# Designing a nanobody against a phage major capsid protein

Target, a phage major capsid protein (possibly one domain of it) from a Verrucomicrobiota bacterium: MANIDFTGIERQMEDLAKTLFKDFVDQAREDGLQFLKDSKQTFLERTGQFERHEISETNYKNGLLNLAALAKMERLKREGLAQVSVDKFTNGVINILIDAGLKAIA

Starting nanobody (VHH): EVQLVESGGGLVQAGGSLRLFCAASGFTLSDYTMAWLRQAPGKRREWVALIFAGGMTLYADSVKDRFTISRDNAKNTVSLQMNSLKPEDTAIYFCARLDAGDYDLWGQGTQVTVSS

This is the structural model for those sequences.
């Protein structure tokens, strides 16, 4: 079973939030934590499939990009931030997950 | 003990290139998110490039496609390749370490001056 570093994922998500949202870092952090919680089951299932060679690395990465559909980001949206800014954060968190999954299997 | 030291700054003409280096001592650089930030005279410090512990990179819109952040784990350094430089890129450039959303270590900065 792959050893996923969820503490590292959260730290990097917090770094991303700090970088992207000077005035709304706390909202981004809370939305990011909720998104990670909502994504965890799918992330672990896909990572297991990749580890067992049931899907390719390309399919793993592309499949994880679909986690964006689980992103609510309600606190950031309530602050009136442009959708493109919210999407940049969401996609950044997904890329953190992808990197963590690839590192855990390598 | 724990420190970051930037180098590579200087005077360059618009359209030119420059490569900055940041050497870390006292810690393993690849365990952290590392950033390049810059501060122009009379302006707020702004981030320009980020490299996560896992290797993912991110760029401010103003420098995307012109600047490249990279990391050399063997030398414990992070670098910033700056191409197609503009006078607006003139600033003191800082290397910084992030930990859990906090900038907790800064270099002293290196001056980059782009003449027209």
């Amino acid at each position: 079973m792959a050893n996923i570093d969820f503490t590292g994922i959260e730290r990097q998500m917090e770094d991303l939030a700090k970088t992207l949202f000077k005035d709304f870092v706390d909202q981004a952090r809370e939305d990011g934590l909720q998104f990670l919680k909502d994504s965890k089951q799918t992330f672990l299932e896909r990572t297991g499939q990749f580890e067992r060679h049931e899907i390719s690395e390309t399919n793993y990465k592309n499949g994880l990009l679909n986690l964006a559909a689980l992103a609510k980001m309600e606190r950031l949206k309530r602050e009136g931030l442009a959708q493109v800014s919210v999407d940049k954060f969401t996609n950044g968190v997904i890329n953190i997950l992808i990197d963590a999954g690839l590192k855990a299997i390598a | 003990e724990v420190q970051l030291v930037e180098s590579g700054g200087g005077l360059v003409q618009a359209g030119g290139s420059l490569r900055l280096f940041c050497a870390a001592s006292g810690f393993t650089l690849s365990d952290y998110t590392m950033a390049w930030l810059r501060q122009a005279p009379g302006k707020r410090r702004e981030w320009v490039a980020l490299i996560f512990a896992g290797g993912m990179t991110l760029y401010a819109d103003s420098v995307k496609d012109r600047f490249t952040i990279s990391r050399d784990n063997a030398k414990n350094t992070v670098s910033l390749q700056m191409n197609s430089l503009k006078p607006e890129d003139t600033a003191i450039y800082f290397c910084a370490r992030l930990d859990a959303g906090d900038y907790d270590l800064w270099g002293q900065g290196t001056q980059v001056t782009v003449s027209s």

The site is mostly helical and spans two stretches of the target, Arg11 to Lys22 and Lys88 to Asp99. Numbering runs sequentially along each chain, without an antibody scheme. All structures and changes in binding here are computed, not measured.

In the starting model, target Asp15 hydrogen-bonds to binder Thr33 and to the backbone of Ala100 and Gly101 in CDR3. Binder Phe52, in CDR2, rests against target Gln12, Leu16 and Ile96. Salt bridges join binder Asp99 to target Arg11 and binder Asp61 to target Lys88. Each round makes substitutions in the parent, the best binder so far.

## Round 1: F52L/G101L

The predicted effect of F52L/G101L is a large reduction in binding. The variant cannot be placed reliably on the target. Leucine may fill the space of Phe52 poorly, or a side chain at position 101 may keep the backbone from target Asp15. The starting design remains the parent.

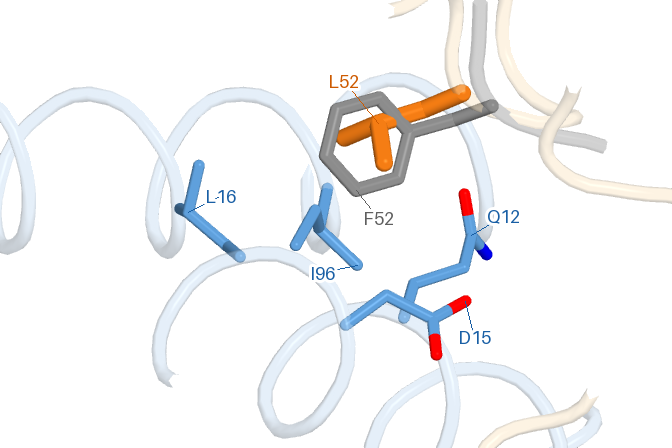
F52L, with the old side chain in gray, the new one in orange, and target Gln12, Asp15, Leu16 and Ile96 in blue. Throughout, dashed lines are the polar contacts of just the one model drawn; only those that persist from model to model count as bonds in the text.

## Round 2: T33L/G101D

If T33L/G101D is introduced, binding is expected to suffer badly, and no dependable pose emerges. Both original residues hydrogen-bond to target Asp15. Leucine lacks threonine's hydroxyl, and aspartate would put one negative charge beside another, so either could be responsible.

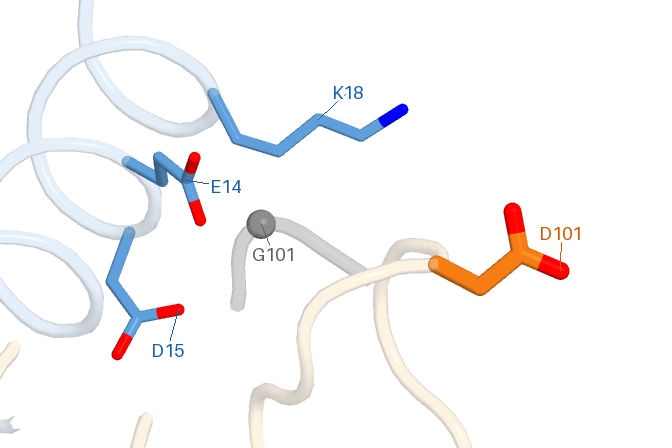
G101D laid onto the parent's pose, with target Glu14, Asp15 and Lys18.

## Round 3: D31Q/A100E

With D31Q/A100E, the modelled complex is weaker. Gln31 loses a faint contact with target Arg11, and Glu100 only grazes target Glu14 and Asp15, without the backbone hydrogen bond of Ala100. Binder Asp99 also loses its salt bridge. Repulsion from the acidic patch may be shifting CDR3.

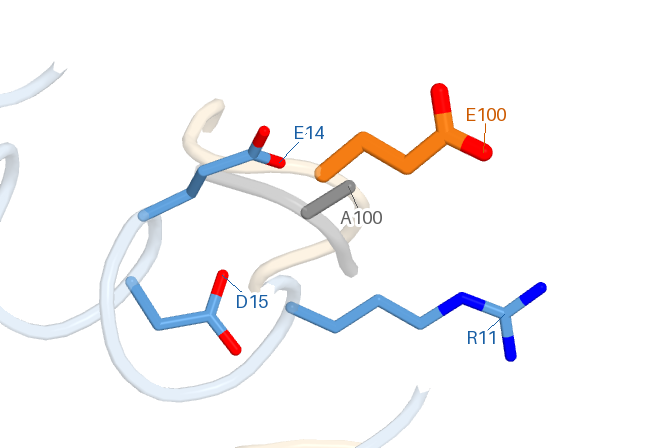
A100E with target Arg11, Glu14 and Asp15.

## Round 4: M34V/Y103G

The computed effect of M34V/Y103G is a steep drop in binding, with the docking left uncertain. Glycine removes the ring that lies against target Lys18. Binder Met34 has no stable target contact, but this position usually faces the nanobody core, so valine could disturb CDR1 indirectly.

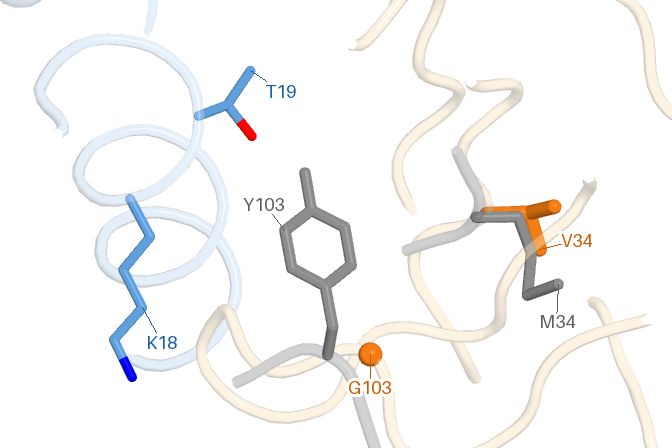
M34V/Y103G with target Lys18 and Thr19.

## Round 5: D99E/G101E

If D99E/G101E is introduced, the predicted verdict is severe impairment. Position 99 keeps the charge that pairs with target Arg11 but grows longer, while position 101 gains bulk and negative charge near target Asp15. Without a trustworthy pose, either explanation remains an inference.

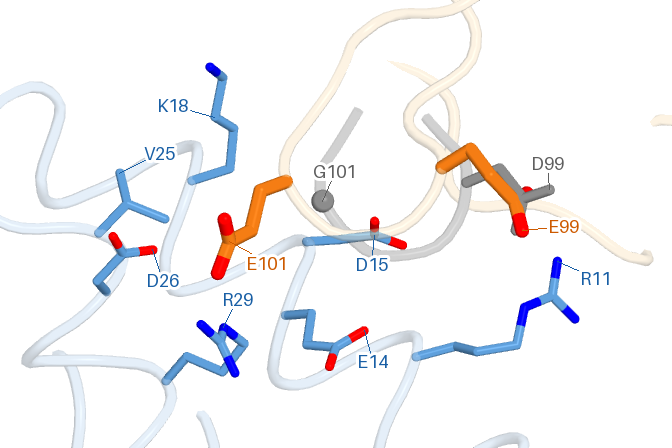
D99E/G101E laid onto the parent's pose, with target residues including Arg11, Glu14, Asp15 and Lys18.

## Round 6: Y32Q/G54Y

When Y32Q/G54Y is introduced, the complex is predicted to be far weaker, and its geometry is unresolved. In the parent, Tyr32 only brushes target Arg11, and Gly54 target Gln12 and Asp99. Such light contacts do not explain the loss, though altered loop shape might.

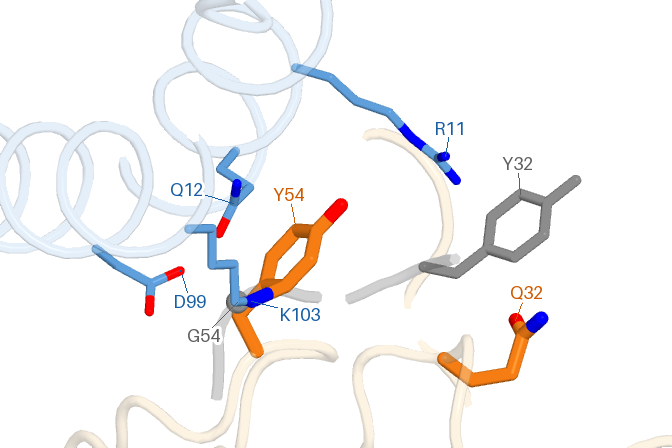
Y32Q/G54Y with target Arg11, Gln12, Asp99 and Lys103.

## Round 7: L58A/L98K

L58A/L98K sharply reduces predicted binding and leaves no clear binding mode. Binder Leu98 lies against target Asp15 and Lys18, so lysine there could spoil the packing and repel Lys18. Alanine also trims Leu58, which sits at the fringe of target Leu16, Leu20 and Lys88.

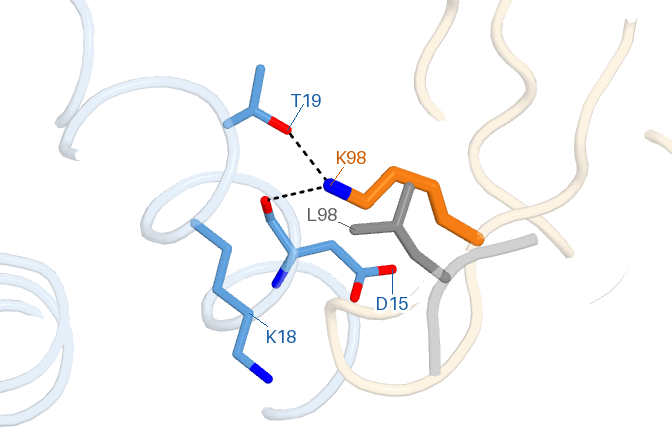
L98K with target Asp15, Lys18 and Thr19.

## Round 8: D31K/Y103I

If D31K/Y103I is introduced, binding is expected to be much poorer. Neither new residue holds a target contact, so the packing of Tyr103 on target Lys18 disappears. That lysine instead engages the binder's Gly101 backbone and Asp102, while binder Asp61 loses its bridge to target Lys88. The new polar contacts apparently fail to compensate.

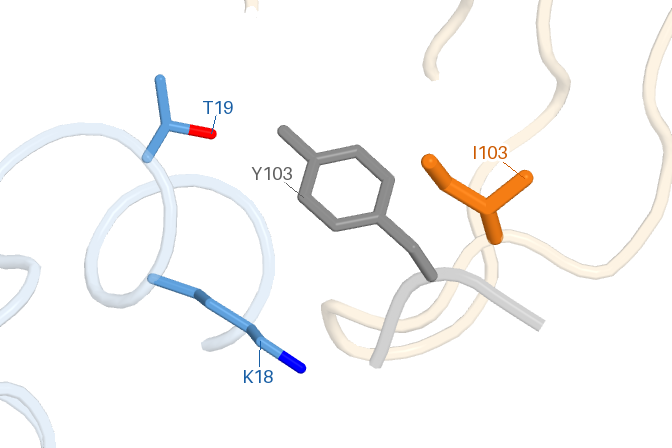
Y103I with target Lys18 and Thr19.

## Round 9: F52M

With F52M, the modelled complex is tighter. Methionine keeps the contacts with target Gln12, Leu16 and Ile96 and also reaches Asp15. In this version of CDR2, a flexible hydrophobic chain may settle more easily than a rigid ring. The variant becomes the parent.

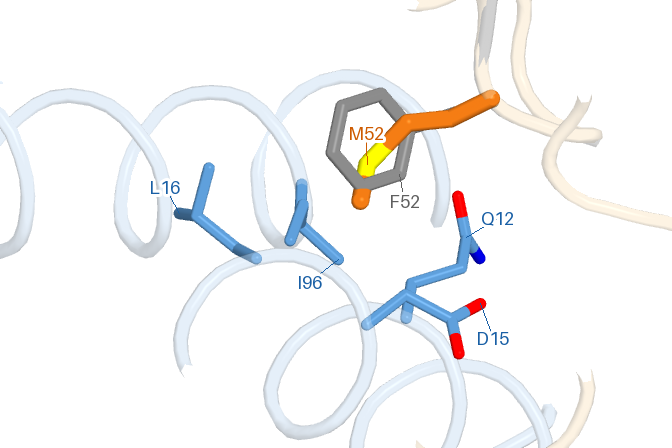
F52M with target Gln12, Asp15, Leu16 and Ile96.

## Round 10: A53I

Judged against the parent, the predicted effect of A53I is about neutral. Isoleucine presses against target Gln12, which alanine hardly reaches, but binder Met52 loses contact with target Asp15 and Leu16. Gain and loss seem to cancel, and the substitution is not kept.

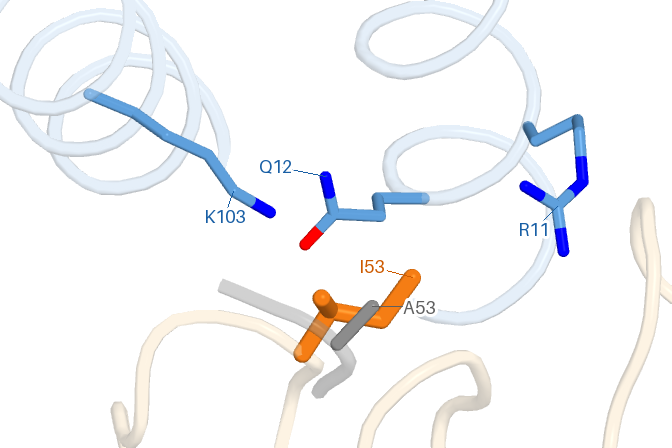
A53I with target Arg11, Gln12 and Lys103.

## Round 11: L98Y

If L98Y is introduced, the computed verdict is a large impairment, with no credible placement on the target. Here the loss belongs to position 98 alone. The space leucine occupies beside target Asp15 and Lys18 is probably a poor fit for a larger, more polar ring.

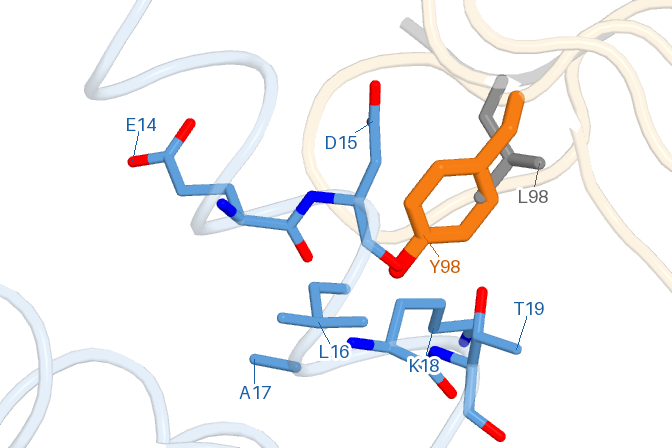
L98Y laid onto the parent's pose, with target Glu14 through Thr19.

## Round 12: T33L/M56Q

When T33L/M56Q is introduced, the predicted complex is much weaker and its arrangement uncertain. Leucine again removes the hydroxyl that bonds to target Asp15. Glutamine puts a polar amide where Met56 covers target Gly92 and Asn95. Their separate effects are unknown.

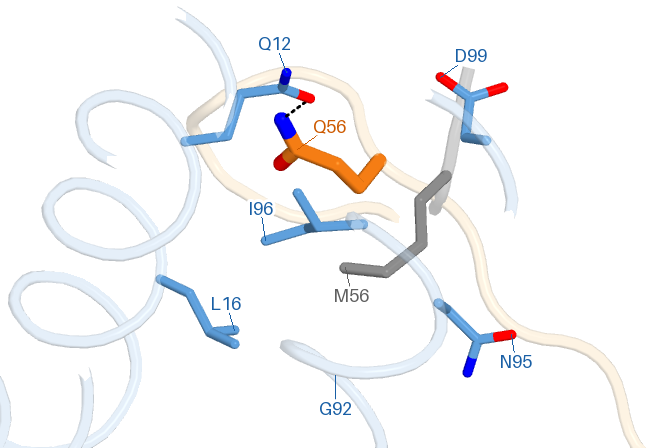
M56Q with target residues including Gly92, Asn95 and Ile96.

## Round 13: Y32R/G54V

The expected effect of Y32R/G54V is a major reduction in binding. Arg32 turns a light contact with target Arg11 into a close, probably repulsive, pairing of positive charges. Val54 meets target Asp99 but lacks the backbone hydrogen bond that Gly54 makes to target Gln12 in this parent. Binder Met56 trades target Asn95 for Leu16, while binder Met52 and Leu98 lose target Asp15 and Lys18, respectively.

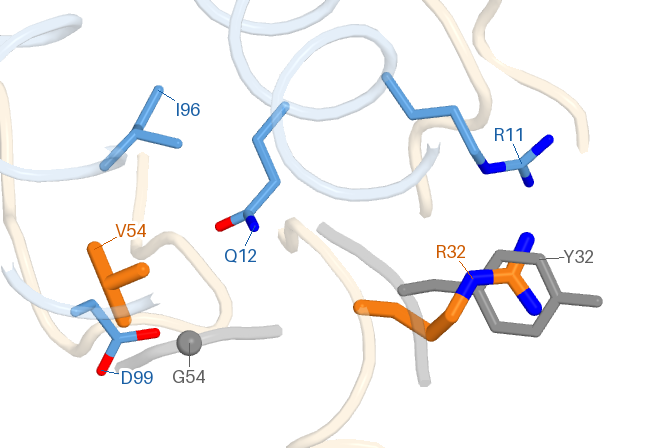
Y32R/G54V with target Arg11, Gln12, Ile96 and Asp99.

## Round 14: A53I/M56F

If A53I/M56F is introduced, predicted binding improves. Phe56 covers target Gly92 and Asn95, as methionine does, and extends to Asn91. Ile53 leans on target Gln12 and binder Ala100 gains target Arg11, although Met52 loses target Asp15.

Since A53I alone is neutral in the same parent, M56F makes the difference, at least alongside Ile53. A helical glycine leaves a flat patch that plausibly suits an aromatic ring. Both substitutions carry forward.

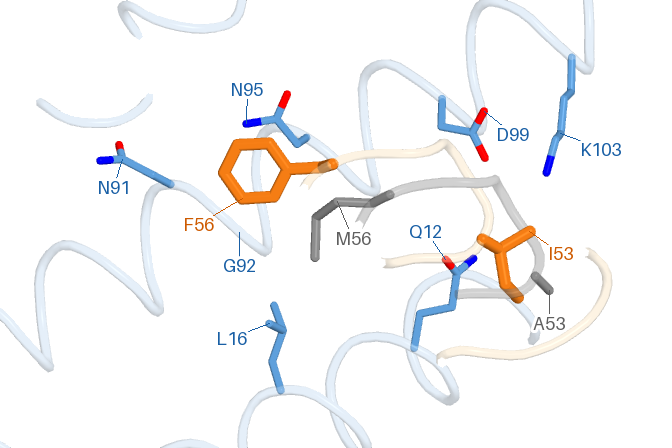
A53I/M56F with target residues including Gln12, Asn91, Gly92 and Asn95.

## Round 15: G54F

With G54F, the modelled complex is weaker. Glycine only skims target Asp99, whereas phenylalanine contacts target Gln12, Asn95, Ile96 and Asp99. However, binder Met52 loses target Leu16. The ring may gain its contacts at the expense of its neighbour's fit or the loop's shape, and it is not kept.

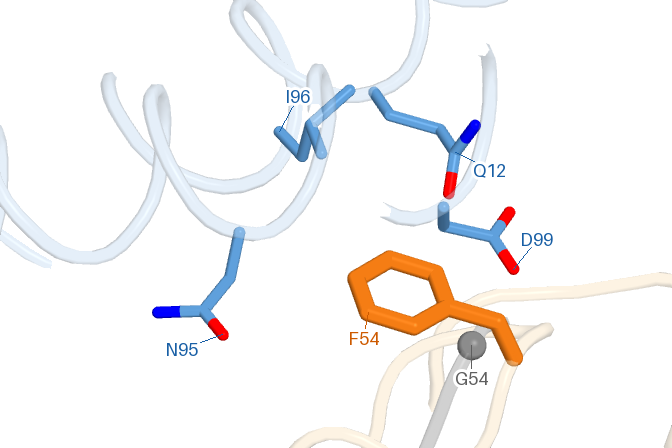
G54F with target Gln12, Asn95, Ile96 and Asp99.

## Round 16: M52F/G101Y

The predicted effect of M52F/G101Y is a heavy loss of binding, without a reliable pose. Phenylalanine and methionine at position 52 have both fitted against target Gln12, Leu16 and Ile96. Suspicion therefore falls on Tyr101 crowding the backbone bond to target Asp15, though this round does not isolate it.

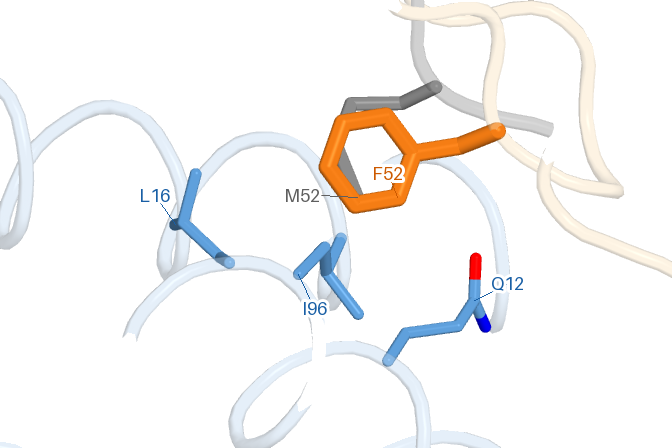
M52F with target Gln12, Leu16 and Ile96.

## Round 17: M52F/I53P

If M52F/I53P is introduced, the computed verdict is improvement. Phe52 retains target Gln12, Leu16 and Ile96, and Pro53 retains Gln12. The gains lie elsewhere: binder Trp47 recovers its starting hydrogen bond to the backbone of target Thr19, and the Phe56 backbone bonds to target Asp99. Proline may stiffen CDR2 in a shape that suits Phe52, but neither substitution can be credited alone. This variant becomes the parent.

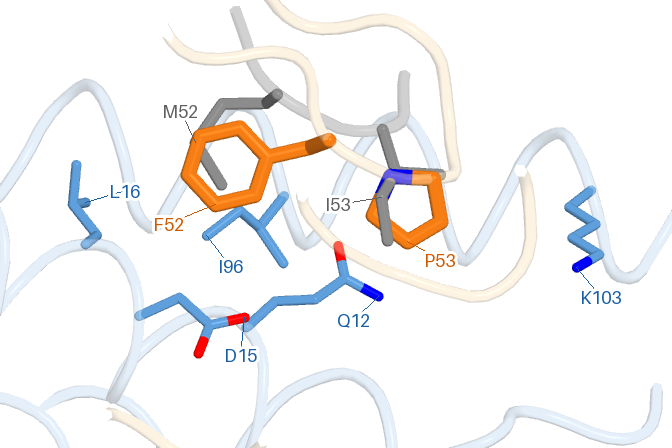
M52F/I53P with target residues including Gln12, Leu16 and Ile96.

## Round 18: L98F/G101L

When L98F/G101L is introduced, the complex is expected to be far weaker, and the model finds no convincing orientation. Both substitutions add bulk around target Asp15, where Leu98 packs and the Gly101 backbone bonds, so crowding is a likely cause. The parent stands.

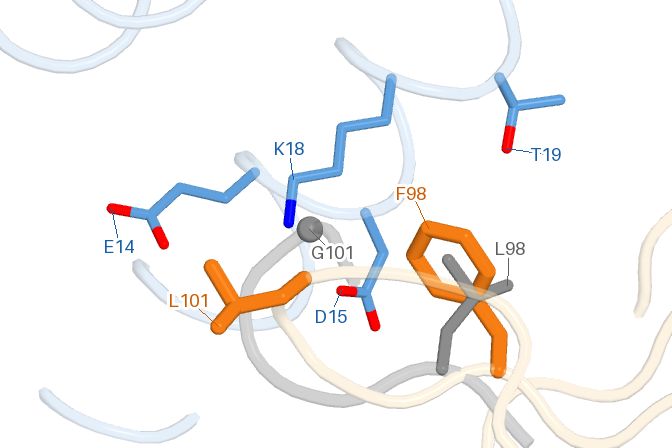
L98F/G101L with target Glu14, Asp15, Lys18 and Thr19.

## The final design

The best design comes from round 17: EVQLVESGGGLVQAGGSLRLFCAASGFTLSDYTMAWLRQAPGKRREWVALIFPGGFTLYADSVKDRFTISRDNAKNTVSLQMNSLKPEDTAIYFCARLDAGDYDLWGQGTQVTVSS

It differs from the start only by A53P/M56F, since position 52 returns to phenylalanine. Its predicted binding is far better, and its interface is modelled with confidence.

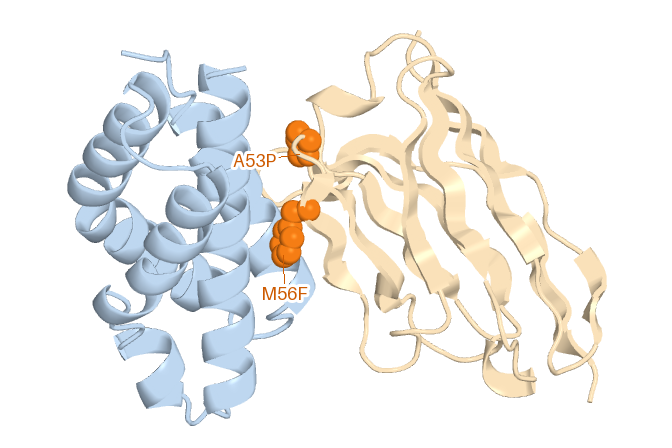
The whole final complex, with the target in pale blue, the binder in pale orange and the A53P/M56F side chains as orange spheres.

## What this target wants from a binder

The predictions favor preserving the binder residues around target Asp15: a hydroxyl at Thr33, leucine at 98, and small Ala100 and Gly101, whose backbone supplies hydrogen bonds. Every variant replacing Gly101 fares much worse, though each also carries a second substitution.

They also favor keeping the surrounding supports. Binder Asp99 and Asp61 pair with target Arg11 and Lys88, binder Trp47 and Leu50 cover target Thr19, and binder Tyr103 lies against target Lys18.

The predicted gains come from CDR2. They favor phenylalanine or methionine at 52, depending on its neighbours, proline at 53 alongside Phe52, and an aromatic ring at 56 over target Gly92 and Asn95.

The predictions disfavor bulk at binder positions 54 and 101, and rings or lysine at 98. More tentatively, since the evidence comes from paired substitutions, they argue against new acids near target Glu14 and Asp15 and positive charge beside target Arg11.